The target is bacterial 2-amino-4-hydroxy-6-hydroxymethyldihydropteridine pyrophosphokinase.

Target sequence: MKRKNTSVYIGVGSNLGDRKANIAKAIELVKLIKGVELKRSSSIYETEPVGGPPQGDFLNGVFEIETTLNPYRLLEELQKIEKHLGRKRTVKNGPRAVDLDILLFGKRKVESKNLKIPHPRMCKREFVLRGLKELVP

Starting minibinder sequence: MSDLNVDYEEGATEKQKAAAEAAWDTFKEIARRAKREGRLSDELFIKLLLAFEELAERGANEEEIRRIFLEILERQ

A model of the two together, with the target as the first chain:
Amino acid sequence: MKRKNTSVYIGVGSNLGDRKANIAKAIELVKLIKGVELKRSSSIYETEPVGGPPQGDFLNGVFEIETTLNPYRLLEELQKIEKHLGRKRTVKNGPRAVDLDILLFGKRKVESKNLKIPHPRMCKREFVLRGLKELVP
Amino acid sequence: MSDLNVDYEEGATEKQKAAAEAAWDTFKEIARRAKREGRLSDELFIKLLLAFEELAERGANEEEIRRIFLEILERQ
């Protein structure tokens, strides 16, 4: 039996340019995707990289949508938004204006080369867990 | 094989699909309760997520699912 709408949790982050503006624009563009409805957003908080190479501070958050899209169609739309907002030229592992990651897609499990849901690193990243816990009603 | 086959939860049995639905619903209920009670730590949240994945994969029934989530909550 197919559900009408699925709750999906998306991580958002930015460490380049006007980070707050980049996140706000990304969320507004997500709201424009046909078949997507924004439900709730976590706070936006700053995080510091620890123990890794030097890099700028991130702003991070999590938001919840409901969608009729399947996971691959949603991924495709999120990647279009990332490209639109500032991924002008691909430098491997280069900075982006915004990252959008699918964390959870309702009850679903997806295991493919290009998409893993639940997100494999969400339990290892405090800033992701913080945002997800904020969205527990 | 096409990417479309992967996004349909390829390989899942009917028992696993039913378990995934029940485990997801119970996960949300228990997480909400733990948060309301001020007990939703990172450690607890991770345990709940891992339990959701394990119970769904093994095709657990609703009674077992509820029992396991409540046991996790009690140990905290």

Nothing was measured at the bench: all structures and effects on binding are computed predictions.

## Round 1: F45W and E53Q

Judged against the starting design, the F45W and E53Q variant had a far looser predicted hold on the target. In the binder's second helix, F45 had rested against target L129, L132 and K133, and E53 against target P118. The variant could not be placed reliably. Tryptophan may have crowded that patch, but the loss of glutamate's charge could also have mattered.

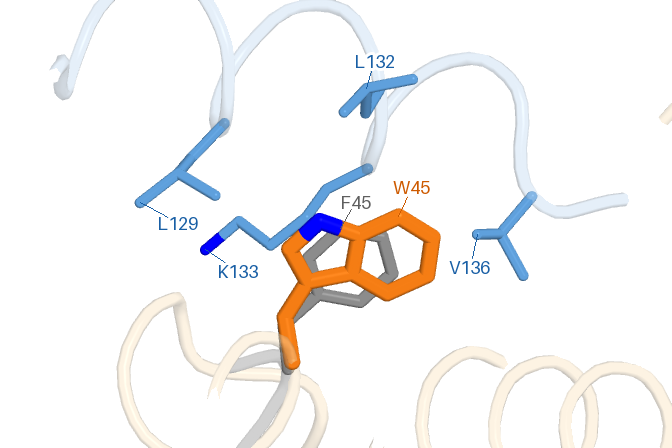
F45W overlaid on the earlier pose near target L129, L132, K133 and V136, with the old side chain gray, the new one orange and target residues blue. Dashes in these pictures mark polar contacts in a single prediction; only those that persist from model to model count as bonds in the text.

## Round 2: A20S and F52V

A20S and F52V were predicted to make the binder bind far worse. A20 in the first helix and F52 in the second had both touched target K107, and no dependable pose remained. Adding a hydroxyl at one site or removing a ring at the other may have spoiled the packing around that lysine.

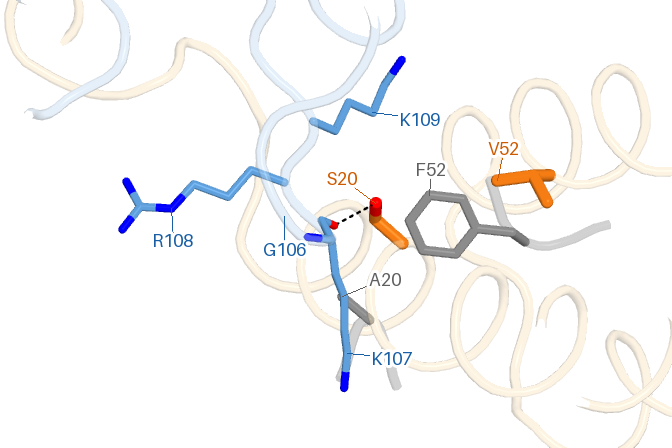
A20S and F52V with target G106, K107, R108 and K109.

## Round 3: L49D

After L49D, the computed affinity was far lower. L49, on the second helix, had nestled against target L104, M122 and C123, whereas the aspartate's contacts were uncertain. Burying a charge among such nonpolar side chains is costly, which probably explained the loss.

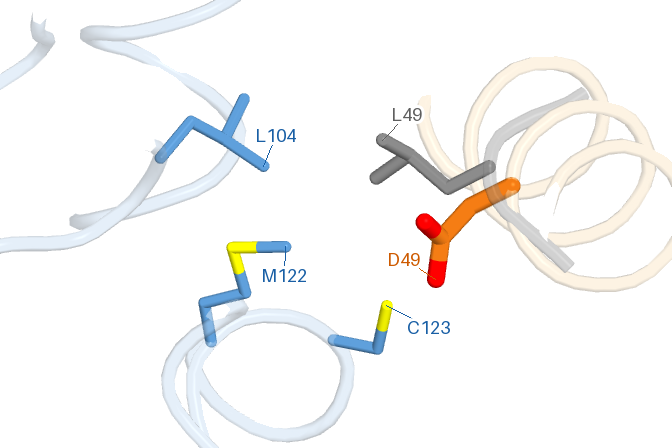
L49D overlaid on the earlier pose beside target L104, M122 and C123.

## Round 4: D3A and K35R

With D3A and K35R, the modelled grip was much looser than that of the current lead, still the starting design. Binder loop residue D3 had made no lasting contact, but K35 in the first helix had hydrogen-bonded to the backbone of target K133, E134 and V136. That made K35R the likelier cause, although the variant gave no trustworthy structure to check.

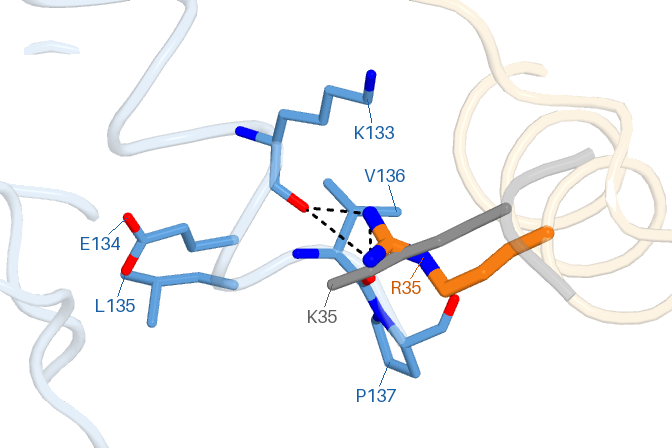
K35R with target residues K133 through P137.

## Round 5: V6L and L40R

The loop edits V6L and L40R made predicted binding far worse. V6 had only grazed the target, while L40 had lain against target K133 and V136, its backbone hydrogen-bonding to K133. The new pose was unresolved, but arginine may have been unwelcome so close to another positive charge.

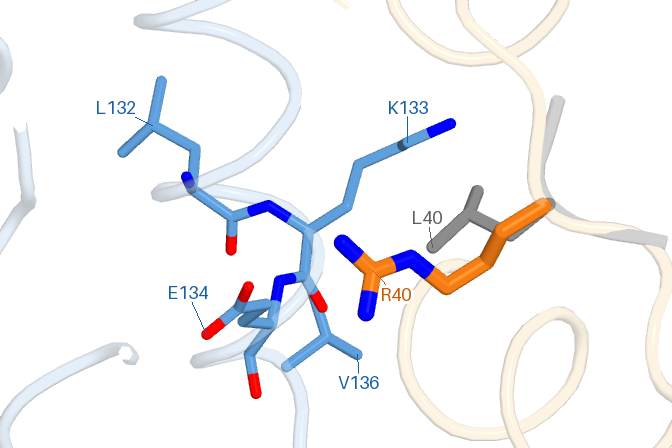
L40R overlaid on the earlier pose near target L132, K133, E134 and V136.

## Round 6: D7E and W24A

Following D7E and W24A, the expected affinity fell sharply. Binder loop residue D7 had merely brushed target Y72 and R108, whereas W24 in the first helix had covered target Y9, L104, G106 and K107. No convincing complex emerged, plausibly because alanine could not fill the space left by the ring.

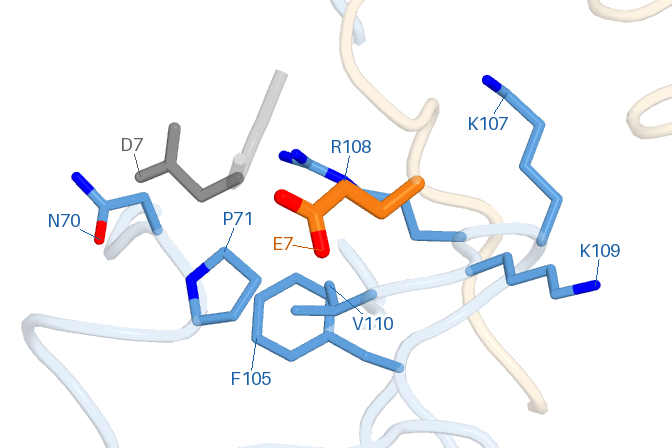
D7E overlaid on the earlier pose near target N70, P71, K107 and R108.

## Round 7: L49F and E53M

Compared with the current lead, the L49F and E53M variant was predicted to hold far more loosely. L49 had met target L104, M122 and C123, and E53 target P118, but their replacements could not be located with confidence. A rigid ring may have fitted poorly, or position 53 may have needed a polar tip.

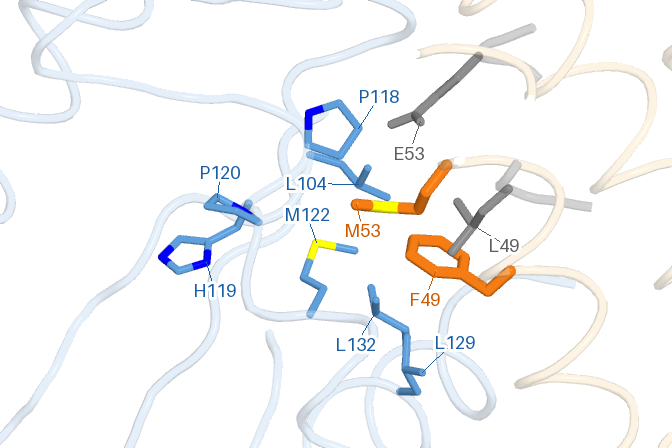
L49F and E53M with target L104, P118, M122 and L129.

## Round 8: E21W and F45M

E21W and F45M left the binder binding much worse in the prediction. E21, on the first helix, had leaned on target K107, and F45 on target L129, L132 and K133. With no clear pose, losing an acid beside lysine and losing the aromatic packing were both possible causes.

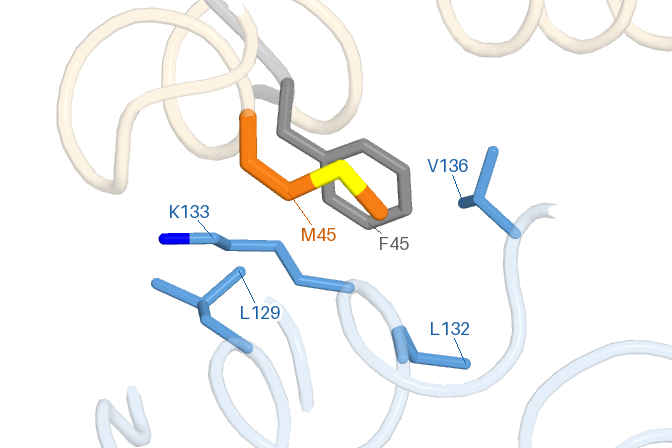
F45M with target L129, L132, K133 and V136.

## Round 9: A56I

After A56I, the predicted affinity was higher, and this variant became the current lead. Alanine at this second-helix site had made no consistent contact, but isoleucine reached target K109, presumably using the hydrocarbon stem of the lysine as a packing surface.

The pose also shifted. Binder A12 met target K109, A20 moved from target K107 to K109, and D25 settled against target K107. Binder E9 gave up its salt bridge to target K107 and its packing against R108, so the gain may have reflected the whole rearrangement.

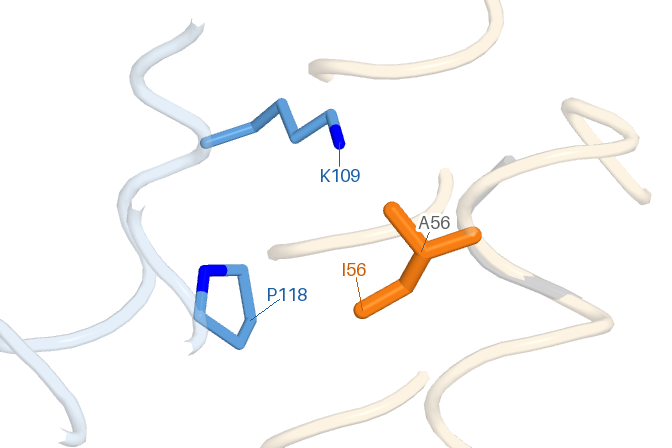
A56I beside target K109 and P118, with the old binder overlaid on the new pose.

## Round 10: A20I and A31F

The A20I and A31F variant had a far weaker computed hold than the current lead. These first-helix alanines had sat against target K109 and V136, respectively. The variant found no well-defined position, suggesting that at least one site lacked room for a larger side chain.

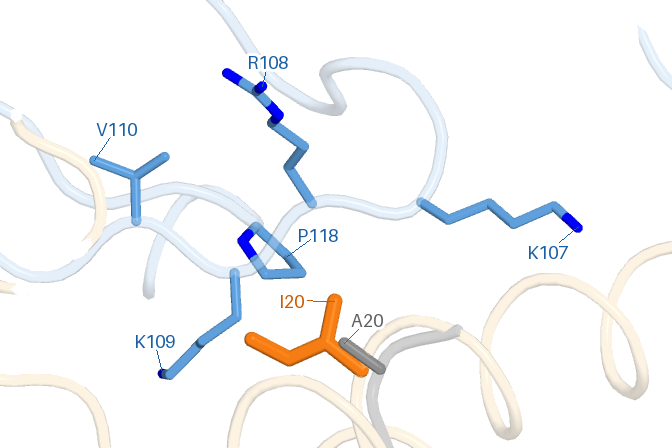
A20I overlaid on the earlier pose near target K107, R108, K109 and V110.

## Round 11: W24I and D42Q

W24I and D42Q were expected to make binding far worse. W24 had contacted target Y9, L104 and K107, while D42 in the second helix had formed a salt bridge with target K133. The new arrangement was uncertain, and removing either the flat ring or the negative charge could have been responsible.

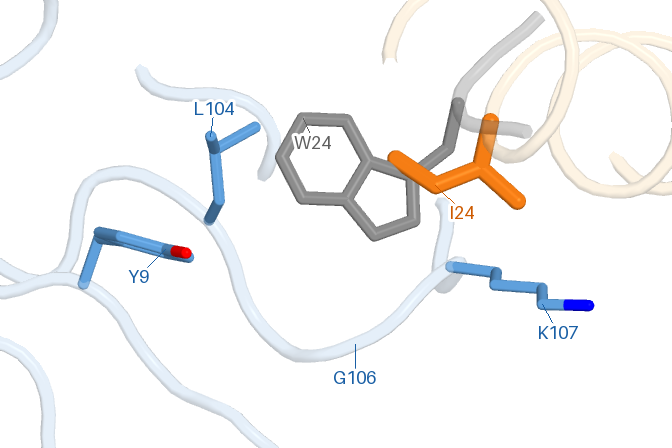
W24I overlaid on the earlier pose beside target Y9, L104, G106 and K107.

## Round 12: W24F and L49V

With W24F and L49V, the modelled affinity rose, and both edits were carried forward. F24 kept the contact with target K107 but lost those with Y9 and L104. V49 retained target M122 and C123 and added L129, while binder Q16 gained a contact with target K109. Smaller hydrophobic side chains may have let the helices seat better, though this round could not divide the credit.

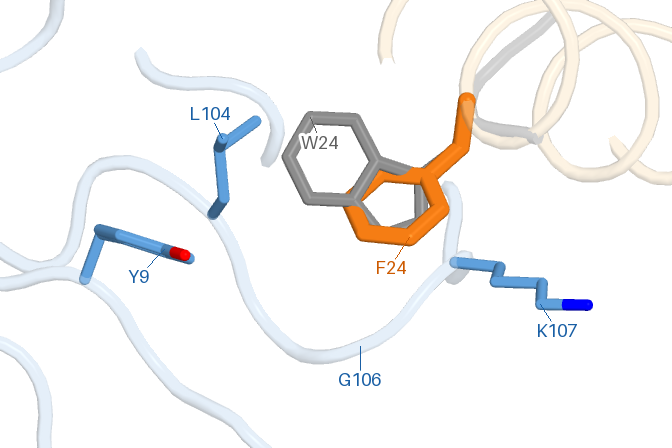
W24F with target Y9, L104, G106 and K107.

## Round 13: I46A

Judged against the current lead, the I46A variant's predicted hold was firmer, so the edit was kept. On the second helix, I46 had pressed against target L129, whereas alanine only skimmed target C123 and L129. The contacts alone did not explain the gain; relief of crowding was one possibility.

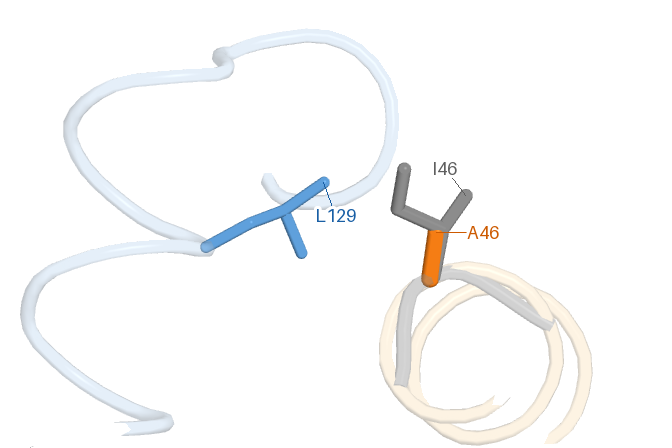
I46A with target L129.

## Round 14: F24W

F24W made computed binding far worse. F24 had rested on target K107, and restoring tryptophan left no reliable pose. This single edit showed a preference for phenylalanine in the current lead. Because earlier leads had accommodated tryptophan, its fit probably depended on the surrounding interface, which by then included binder V49 and A46.

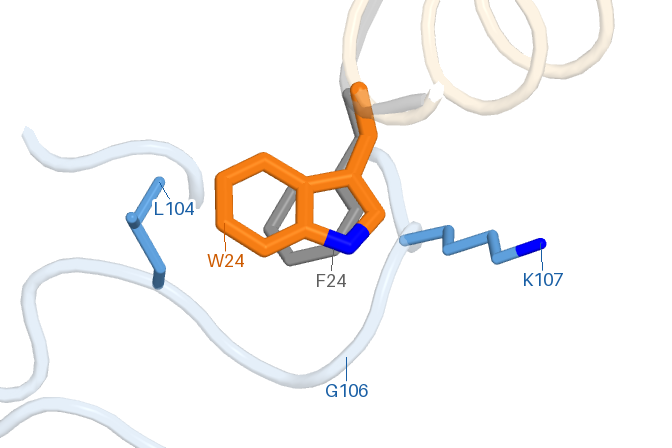
F24W overlaid on the earlier pose near target L104, G106 and K107.

## Round 15: Y8H and D25E

After Y8H and D25E, the predicted affinity was much lower. Neither residue at binder loop position 8 touched the target consistently. In the first helix, E25 preserved both the packing and the salt bridge that D25 had made with target K107. The contacts therefore left this loss unexplained.

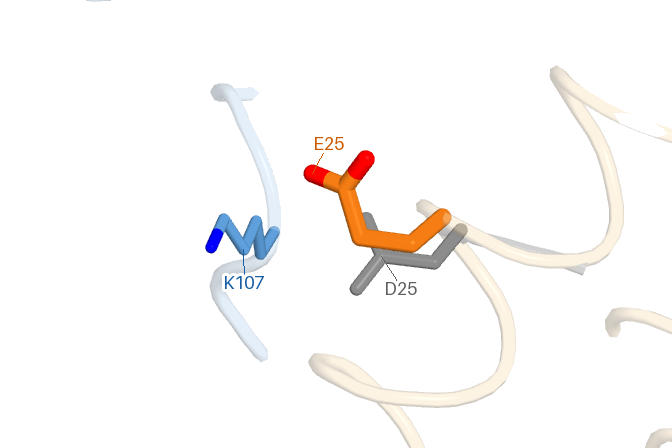
D25E with target K107.

## Round 16: D42P

The D42P variant's expected grip was far looser than the current lead's. The edit removed the acid that had paired with target K133, and the binder's placement became uncertain. The missing salt bridge was a plausible cause, consistent with round 11, although proline might also have disturbed the second helix.

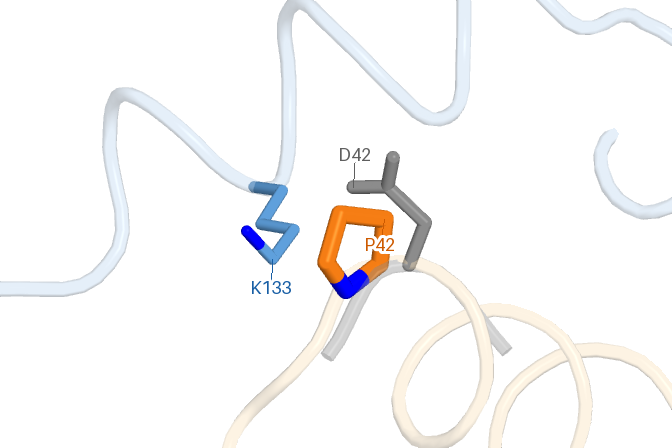
D42P overlaid on the earlier pose beside target K133.

## Round 17: V49L and L50E

V49L and L50E were predicted to make the binder bind better, and both second-helix edits were kept. L49 touched target M122, C123 and L129, as valine had, and E50 took over leucine's contact with target C123. Elsewhere, binder Y8 settled against target Y72, and binder A46 against target L129. A subtle improvement in fit may have helped, but neither edit was tested alone.

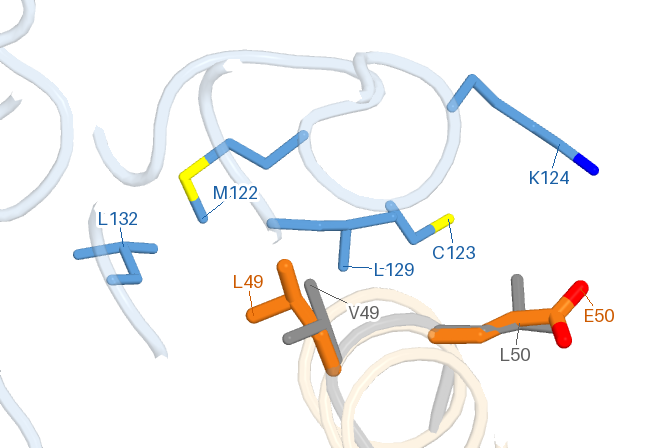
V49L and L50E with target M122, C123, K124, L129 and L132.

## The final design

The round 17 variant was the best overall, with far better predicted binding than the start. It carried W24F, I46A, L50E and A56I, with position 49 back at leucine.

Final sequence: MSDLNVDYEEGATEKQKAAAEAAFDTFKEIARRAKREGRLSDELFAKLLEAFEELIERGANEEEIRRIFLEILERQ

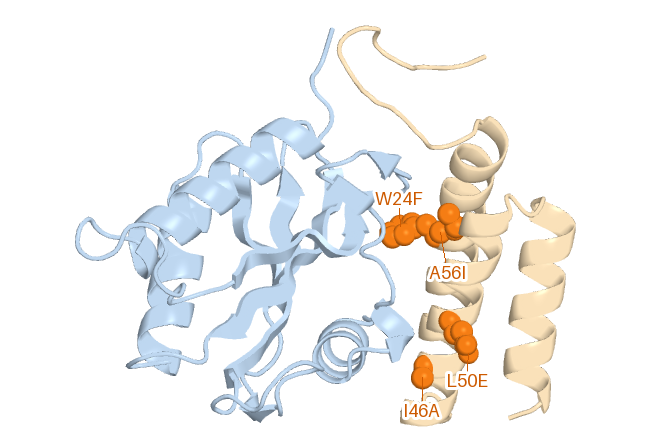
The final complex, with the target pale blue, the binder pale orange and side chains that differ from the start as orange spheres.

The predictions favored a hydrophobic center on the binder's second helix: F45 against target L129, L132, K133 and V136, an aliphatic residue at 49 against target M122, C123 and L129, and F52 against target L104 and P118. Beside it, a small alanine suited position 46, and E53 hydrogen-bonded to the backbone of target M122 and C123.

Around that center, the favored design met three target lysines with both packing and a negative charge. Binder F24 and D25 engaged K107, I56 and E57 engaged K109, and L40 and D42 engaged K133. Binder K35 added a hydrogen bond to the backbone of target V136.

The predictions argued most directly against aspartate at binder position 49, proline at 42 and, once the interface had been reshaped, tryptophan at 24. Paired edits also suggested, less certainly, keeping a ring at 24, keeping 20 and 31 small, and avoiding replacements for K35, L40 and F45.